Our target is a DUF2087 domain-containing protein from Unaquatrovirus, and this sequence may be just one domain of it: MYQNKIYRVTFLIKQLLEFRVIKKSDWEVFDMSPEMDNKTIMRDIAEIKRLMKDIYGYELVYNRNENHYELR

We start from a nanobody, numbered sequentially along its chain: QVQLQESGGGLVQAGGSLRLSCAASGNISSFFYAGWYRQAPGKERELVASIPGGDFTNYADSVKGRFTISRDNAKNTVYLQMNSLKPEDTAVYYCAARVRLRGRRPPRPRYPKDYWGQGTQVTVSS

Computed backbone of the complex, before any changes:
Amino acid sequence: MYQNKIYRVTFLIKQLLEFRVIKKSDWEVFDMSPEMDNKTIMRDIAEIKRLMKDIYGYELVYNRNENHYELR
Amino acid sequence: QVQLQESGGGLVQAGGSLRLSCAASGNISSFFYAGWYRQAPGKERELVASIPGGDFTNYADSVKGRFTISRDNAKNTVYLQMNSLKPEDTAVYYCAARVRLRGRRPPRPRYPKDYWGQGTQVTVSS
């Protein structure tokens, strides 16, 4: 469904603001599309990163030790 | 502590219906996310349906049009209405959730805990 992106990104941002952490595996939790690929995930991450910085002043960074993205 | 308890499973003939319930208890303010998973013998657990917020729902292709996920926030309960059941739907069904806890938010980033129920058997005879 083409509107899944808006809902997917909104729910990911909702989790990020609540818990300050998201992982690539969360894309499957919020969007059950069988064709979710890494290219789409990375594009969404870039968009979320810009939004977090521009709206809130937060930095979205990858934590290698925990293997996730977190707000700082 | 937060606990999830499934109910409503059982034996039903093909074409029949069952309604599963998943009640959350403990120090929970609300569901952040809830979903139903199933695992047939010898197979991996698969996501069947999820309700990540409001009235927005997702379904696996194999159950679309037959299953409906819903929730009652006042009762901290998630439901799976299963209609037109097929023998292929035979599995243990698990409810899973991420929740908002009552009280103070953690001071640092933490990946949310996934809570799981114990499972309820659904058997669909031909």
């Amino acid at each position: 469904m083409y509107q899944n992106k808006i809902y997917r990104v909104t729910f990911l941002i909702k989790q990020l603001l609540e818990f300050r952490v998201i992982k690539k595996s969360d894309w499957e939790v919020f969007d059950m599309s069988p064709e979710m690929d890494n290219k789409t995930i990375m594009r969404d991450i870039a968009e979320i990163k810009r939004l977090m910085k521009d709206i809130y002043g937060y930095e979205l960074v990858y934590n290698r030790n925990e293997n996730h993205y977190e707000l700082r | 502590q937060v606990q999830l308890q499934e109910s409503g499973g059982g034996l039903v003939q093909a074409g029949g219906s069952l309604r599963l319930s998943c009640a959350a208890s403990g120090n929970i303010s609300s569901f952040f996310y809830a979903g139903w998973y199933r695992q047939a013998p010898g197979k991996e657990r698969e996501l069947v349906a999820s309700i990540p917020g409001g009235d927005f729902t997702n379904y696996a292709d194999s159950v679309k049009g037959r299953f409906t996920i819903s929730r009652d926030n006042a009762k901290n309960t998630v439901y799976l209405q299963m209609n037109s059941l097929k023998p292929e739907d035979t599995a243990v069904y698990y409810c899973a959730a991420r929740v908002r806890l009552r009280g103070r938010r953690p001071p640092r980033p933490r990946y949310p805990k996934d809570y799981w129920g114990q499972g309820t058997q659904v058997t669909v005879s031909s």

The site is largely helical. It offers aromatic side chains at Y7, F11 and F19, alongside polar Q15 and charged K14, E18 and D26, and the nanobody meets it with all three CDR loops. Every structure and binding effect here is a prediction, not a measurement. Substitutions are always in the binder, and each candidate is built on the current lead and compared with it.

Introducing G53F and T57F into CDR2 increases predicted affinity. Glycine 53 only grazes the target's F11, whereas phenylalanine lies against Y7, T10, F11 and K14. Binder F32 and Y33 also reach F11, although F56 loses it. Since F57 makes no lasting contact, burial of the ring at 53 is the likelier explanation, but the two are not tested apart. Both enter the current lead.

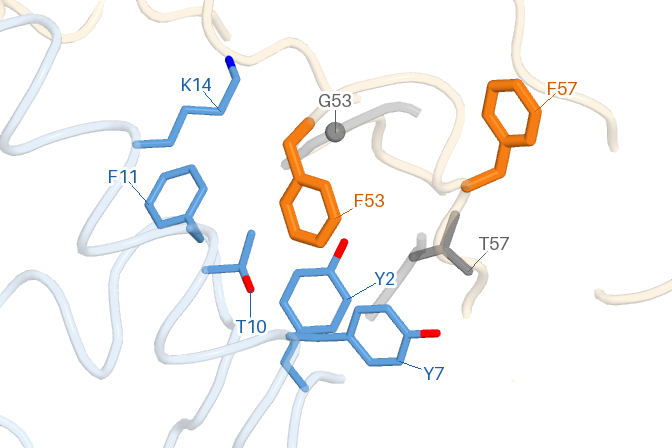
G53F and T57F near target Y7, T10, F11 and K14, with old side chains gray, new ones orange and target residues blue. Only one of the repeated predictions is pictured each time, with dashes for its possible hydrogen bonds; the text counts only contacts that most of the models share.

The variant with F32Y, P52R and F56W behaves as a severely compromised binder in the prediction, with no reliable placement on the target. In the current lead, F32 in CDR1 nestles among the target's F11, K14, Q15, E18 and F19, while in CDR2, P52 touches F11 and F56 touches Y7. A hydroxyl, a charge or a larger ring could each disturb this snug region.

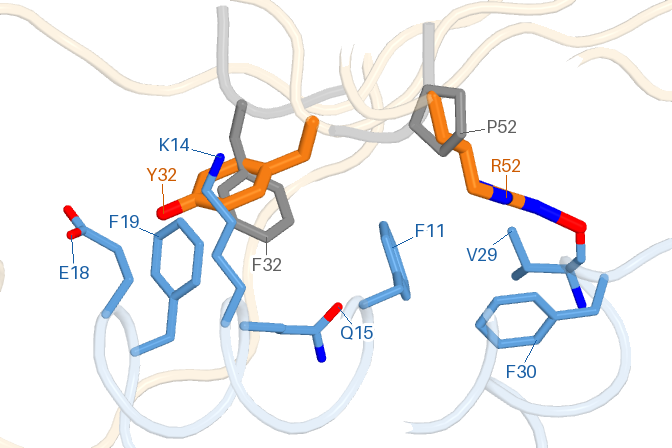
F32Y and P52R, with target F11, K14, Q15, E18 and F19.

Changing F32W together with R108Y and P109G in CDR3 is expected to hurt binding. Tryptophan keeps most of the old contacts but not the target's F11, and its backbone hydrogen-bonds to K14. Y108 gains contact with target R20, while glycine gives up proline's packing against R20 and E70. Lost packing or a looser loop may be responsible.

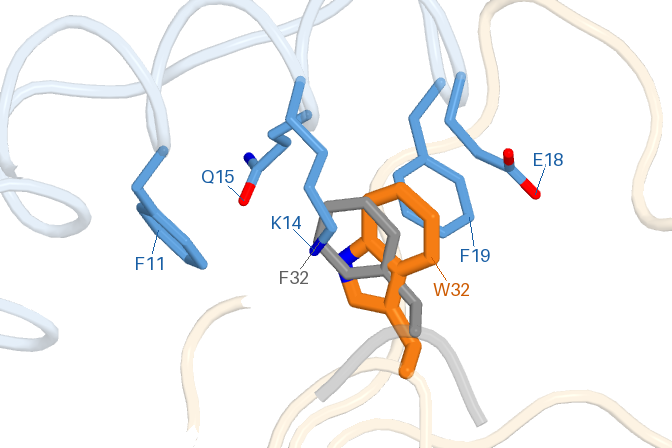
F32W beside target F11, K14, Q15, E18 and F19.

Introducing R98Q, P107Y and R108Q into CDR3 sharply decreases predicted affinity, and the model finds no convincing pose. Positions 107 and 108 have no stable contacts to lose. R98, though, forms a salt bridge with the target's D26, hydrogen-bonds to Q15 and touches F30. Neutral glutamine cannot make that bridge, so it is our main suspect.

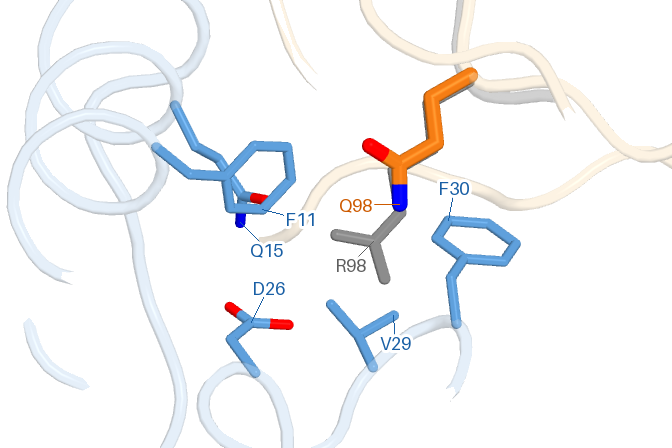
R98Q, with the variant laid onto the earlier design's pose, near target Q15, D26 and F30.

Variant R98K, on its own, is modelled as a weaker binder. Lysine preserves the salt bridge to the target's D26 but loses the Q15 hydrogen bond and the F30 contact. In this setting, charge alone apparently cannot replace arginine's broad, multi-donor tip.

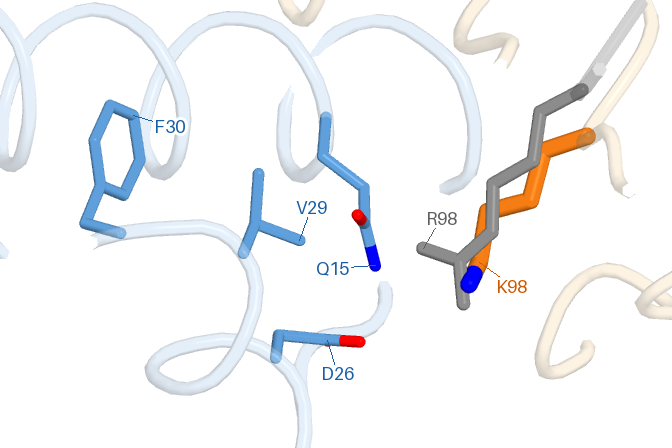
R98K with target Q15, D26, V29 and F30.

The combination of Y33G, N58E and Y111T greatly hurts predicted binding and leaves no trustworthy pose. In the current lead, Y33 in CDR1 covers the target's F11 and F30, while Y111 in CDR3 rests against V21, K23 and D26 and hydrogen-bonds to D26. N58 in CDR2 merely brushes M1. Removing both rings probably costs too much buried surface, though the new charge may contribute.

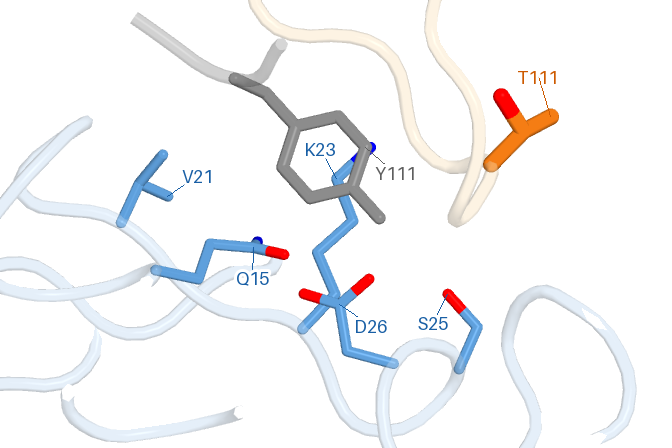
Y111T, with the variant laid onto the earlier design's pose, near target V21, K23 and D26.

Introducing A34V into CDR1 increases computed affinity. Neither alanine nor valine holds a contact with the target, so the contacts do not explain this. Valine might brace the neighbouring binder residues F32 and Y33, but that is conjecture. It joins the current lead.

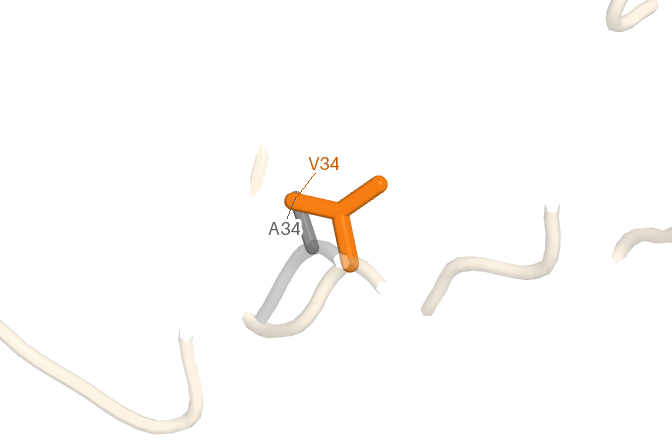
A34V, with no target residue close enough to be drawn.

Variant D114L, in CDR3, comes out as a poorer binder in the prediction. Neither side chain engages the target, and the only contact gained is between binder P112 and target Q15. Again, the interface offers no clear reason.

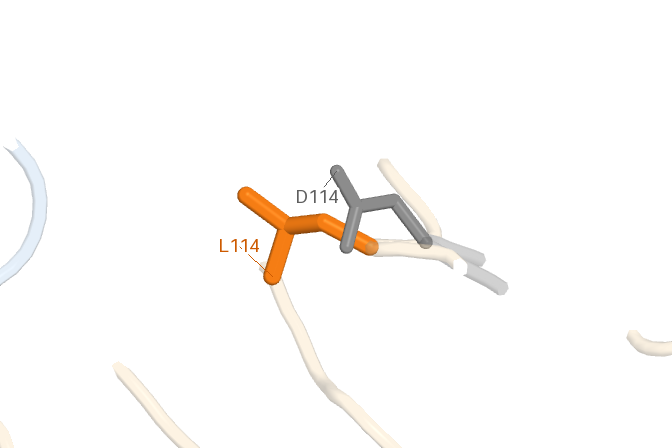
D114L, with no target residue near enough to appear.

The paired change R100H and P109D, both in CDR3, is predicted to hurt binding badly. Histidine still touches and hydrogen-bonds to the target's E18, but arginine's salt bridge is gone. Aspartate loses proline's contacts with target R20 and E70. Removing R100's positive charge from beside target K14 seems not to compensate, and either substitution could dominate the loss.

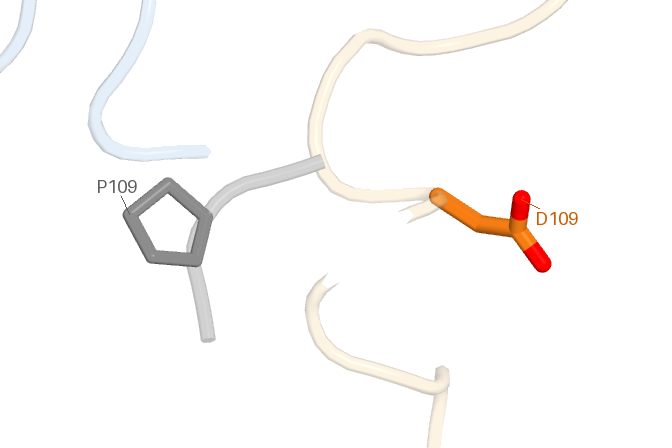
P109D, with the old binder laid onto the new pose and no target residue close enough to be drawn.

Introducing P52I, N58M and D114L decreases predicted affinity. Isoleucine keeps the target's F11 and adds F30, and methionine reaches M32 where asparagine only skims F30 and D31. L114 stays out of contact. So the added packing does not pay off, perhaps because CDR2 needs proline's rigidity, or because D114L still carries its penalty.

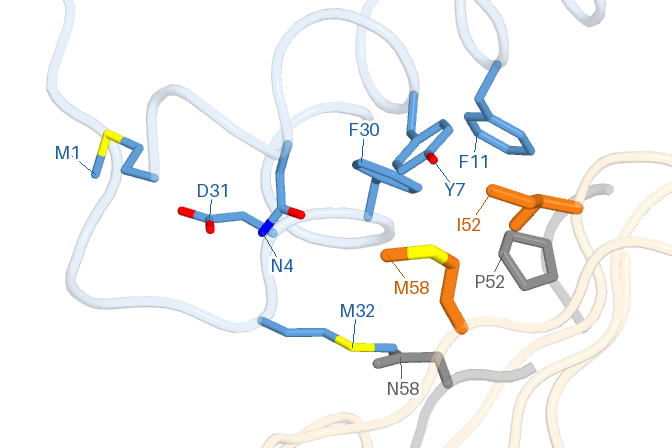
P52I and N58M near target F11, F30, D31 and M32.

The variant with N58M, R98K and D114L behaves as an improved binder in the model. The pose shifts, and M58 now lies against the target's M1, Y2 and Y7. K98 makes both the D26 salt bridge and the Q15 hydrogen bond, L114 brushes V29, and the binder's framework Y37 hydrogen-bonds to the backbone of V29. Remember that R98K and D114L each lose ground alone. The shifted pose plausibly lets these side chains work together, and we carry all three forward.

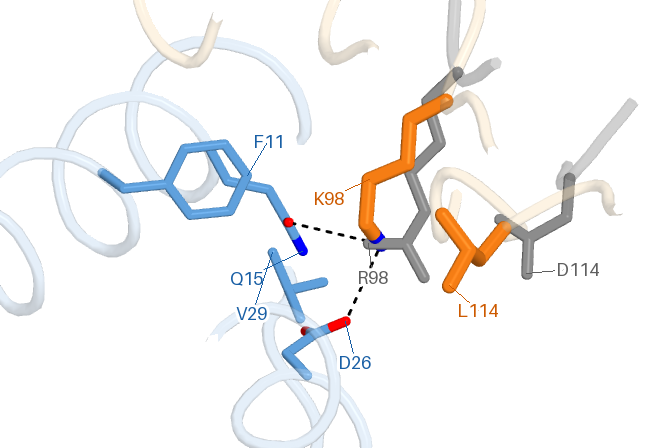
R98K and D114L with target F11, Q15, D26 and V29.

The change comprising S50M, P52L and R110M is computed to hurt binding. In CDR2, methionine trades serine's hydrogen bond to the target's Y2 for contact with V29 and F30, and leucine keeps F11 but loses Y2. In CDR3, position 110 retains its backbone hydrogen bond to target F19. Letting go of Y2 at both CDR2 positions may explain the decline.

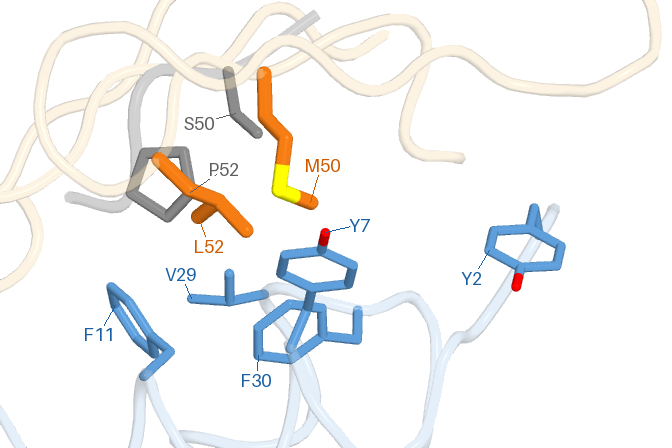
P52L and S50M beside target Y2, F11, V29 and F30.

Introducing F53Y, R110V and Y111N leaves predicted affinity about unchanged. Y53 holds the target's T10, F11 and K14 but not Y7, and V110 loses the backbone bond to F19. N111, though much smaller than tyrosine, still touches V21 and K23 and hydrogen-bonds to D26. Those preserved contacts, with closer packing of binder L114 against target V29, may balance the losses. We keep the current lead.

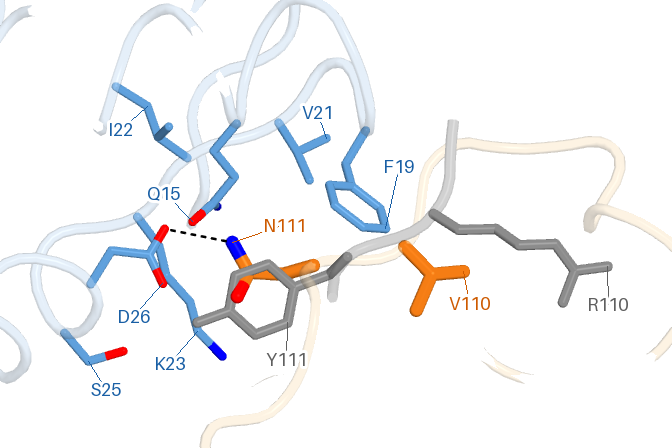
Y111N and R110V near target F19, V21, K23 and D26.

Variant F32W, now by itself, is predicted to be a compromised binder. Tryptophan touches the target's F11, K14, Q15 and F19, and exchanges packing against E18 for a hydrogen bond. Other binder residues gain contacts, but M58 loses target Y7. The larger ring seems to nudge the interface into a less favorable fit.

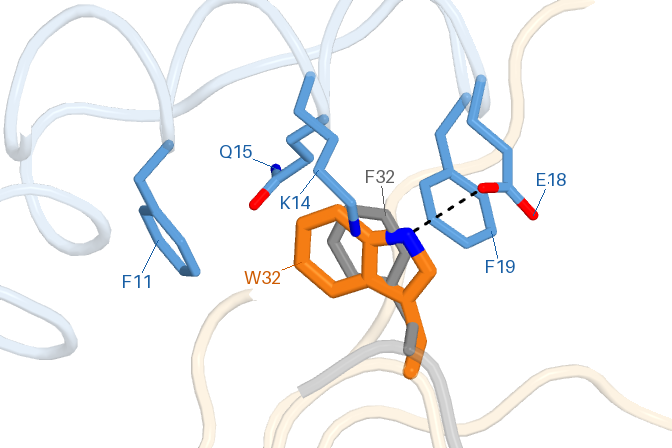
F32W among target F11, K14, Q15, E18 and F19.

The CDR3 change of R108P, P109H and K113E helps predicted binding. P108 and H109 only graze the target around F19, the packing of position 109 against R20 weakens, and position 113 has no lasting contact before or after. The gains lie elsewhere, with binder Y37 against target D31 and L114 against V29. A reshaped, less positive loop may seat the nanobody better, though we cannot credit any one substitution. This becomes the current lead.

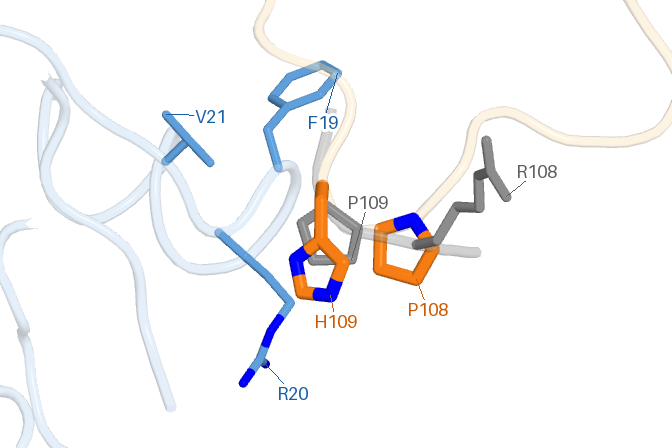
P109H and R108P beside target F19, R20 and V21.

Introducing K98Y and P112Q into CDR3 greatly decreases modelled affinity. Tyrosine reaches the target's F11 and hydrogen-bonds to D26, but forfeits the salt bridge and the bond to Q15. Q112 keeps F19 and gains a backbone bond to K23, yet it too loses Q15. Binder F53, R100 and Y111 also shed contacts, suggesting that the disturbance spreads across the site.

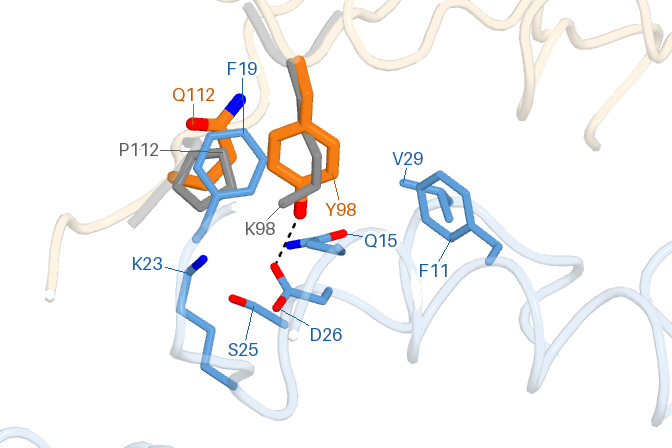
K98Y and P112Q with target F11, Q15, F19, K23 and D26.

The variant with Y33F, H109P and Y111E behaves as a far weaker binder in the prediction. F33 keeps the target's F11 and V29, and the restored proline regains R20 and E70. E111 forms a salt bridge with K23 but loses D26, while binder Y37 and F53 lose target D31 and Y7. Putting an acid where a donor served acidic D26 is a likely cause, though not an isolated one.

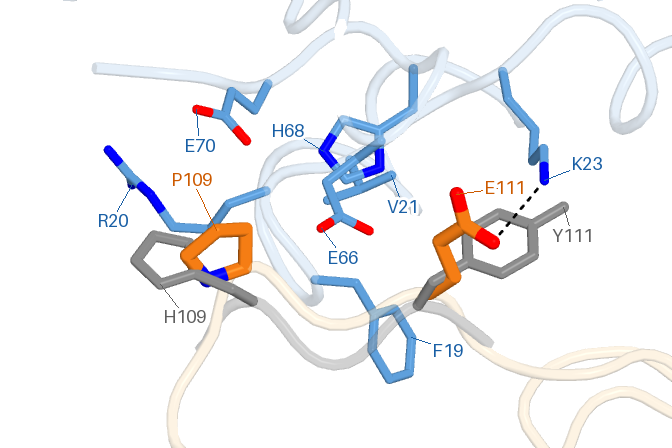
Y111E and H109P near target R20, V21, K23 and E70.

The best design overall carries A34V, G53F, T57F, N58M, R98K, R108P, P109H, K113E and D114L. It has a confidently modelled interface and is predicted to bind far better than the start: QVQLQESGGGLVQAGGSLRLSCAASGNISSFFYVGWYRQAPGKERELVASIPFGDFFMYADSVKGRFTISRDNAKNTVYLQMNSLKPEDTAVYYCAAKVRLRGRRPPPHRYPELYWGQGTQVTVSS

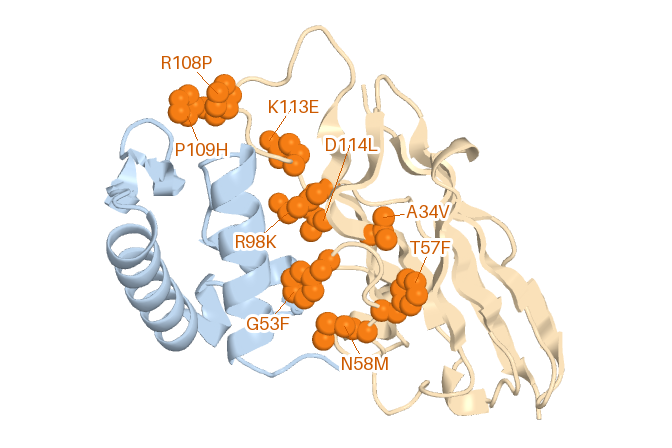
The whole final complex, with the target pale blue, the binder pale orange and side chains that differ from the start as orange spheres.

So what does this target want? The predictions favor hydrophobic cover over its Y2, Y7, F11 and F19. That means phenylalanine at binder position 32 and an aromatic ring at 53, supported by Y33, P52, F56, M58 and P112. At the edge, binder Y37 and L114 meet target V29, and valine at 34 helps without touching the target.

They also favor positive charges facing the target's acids: arginine at binder position 100 for E18, and arginine or lysine at 98, bridging to D26 while also bonding to Q15. Position 111 appears to want a neutral hydrogen-bond donor long enough to reach D26, such as tyrosine or asparagine.

They argue against tryptophan at 32 and, less cleanly because these come in combinations, against replacing the prolines at 52 and 112, removing the charge at 98 or 100, or placing an acid at 111. Extra contact with target R20 brings no evident reward. And lysine at 98 and leucine at 114 are favored only as a set with methionine at 58, so judge each side chain in the pose its neighbours create.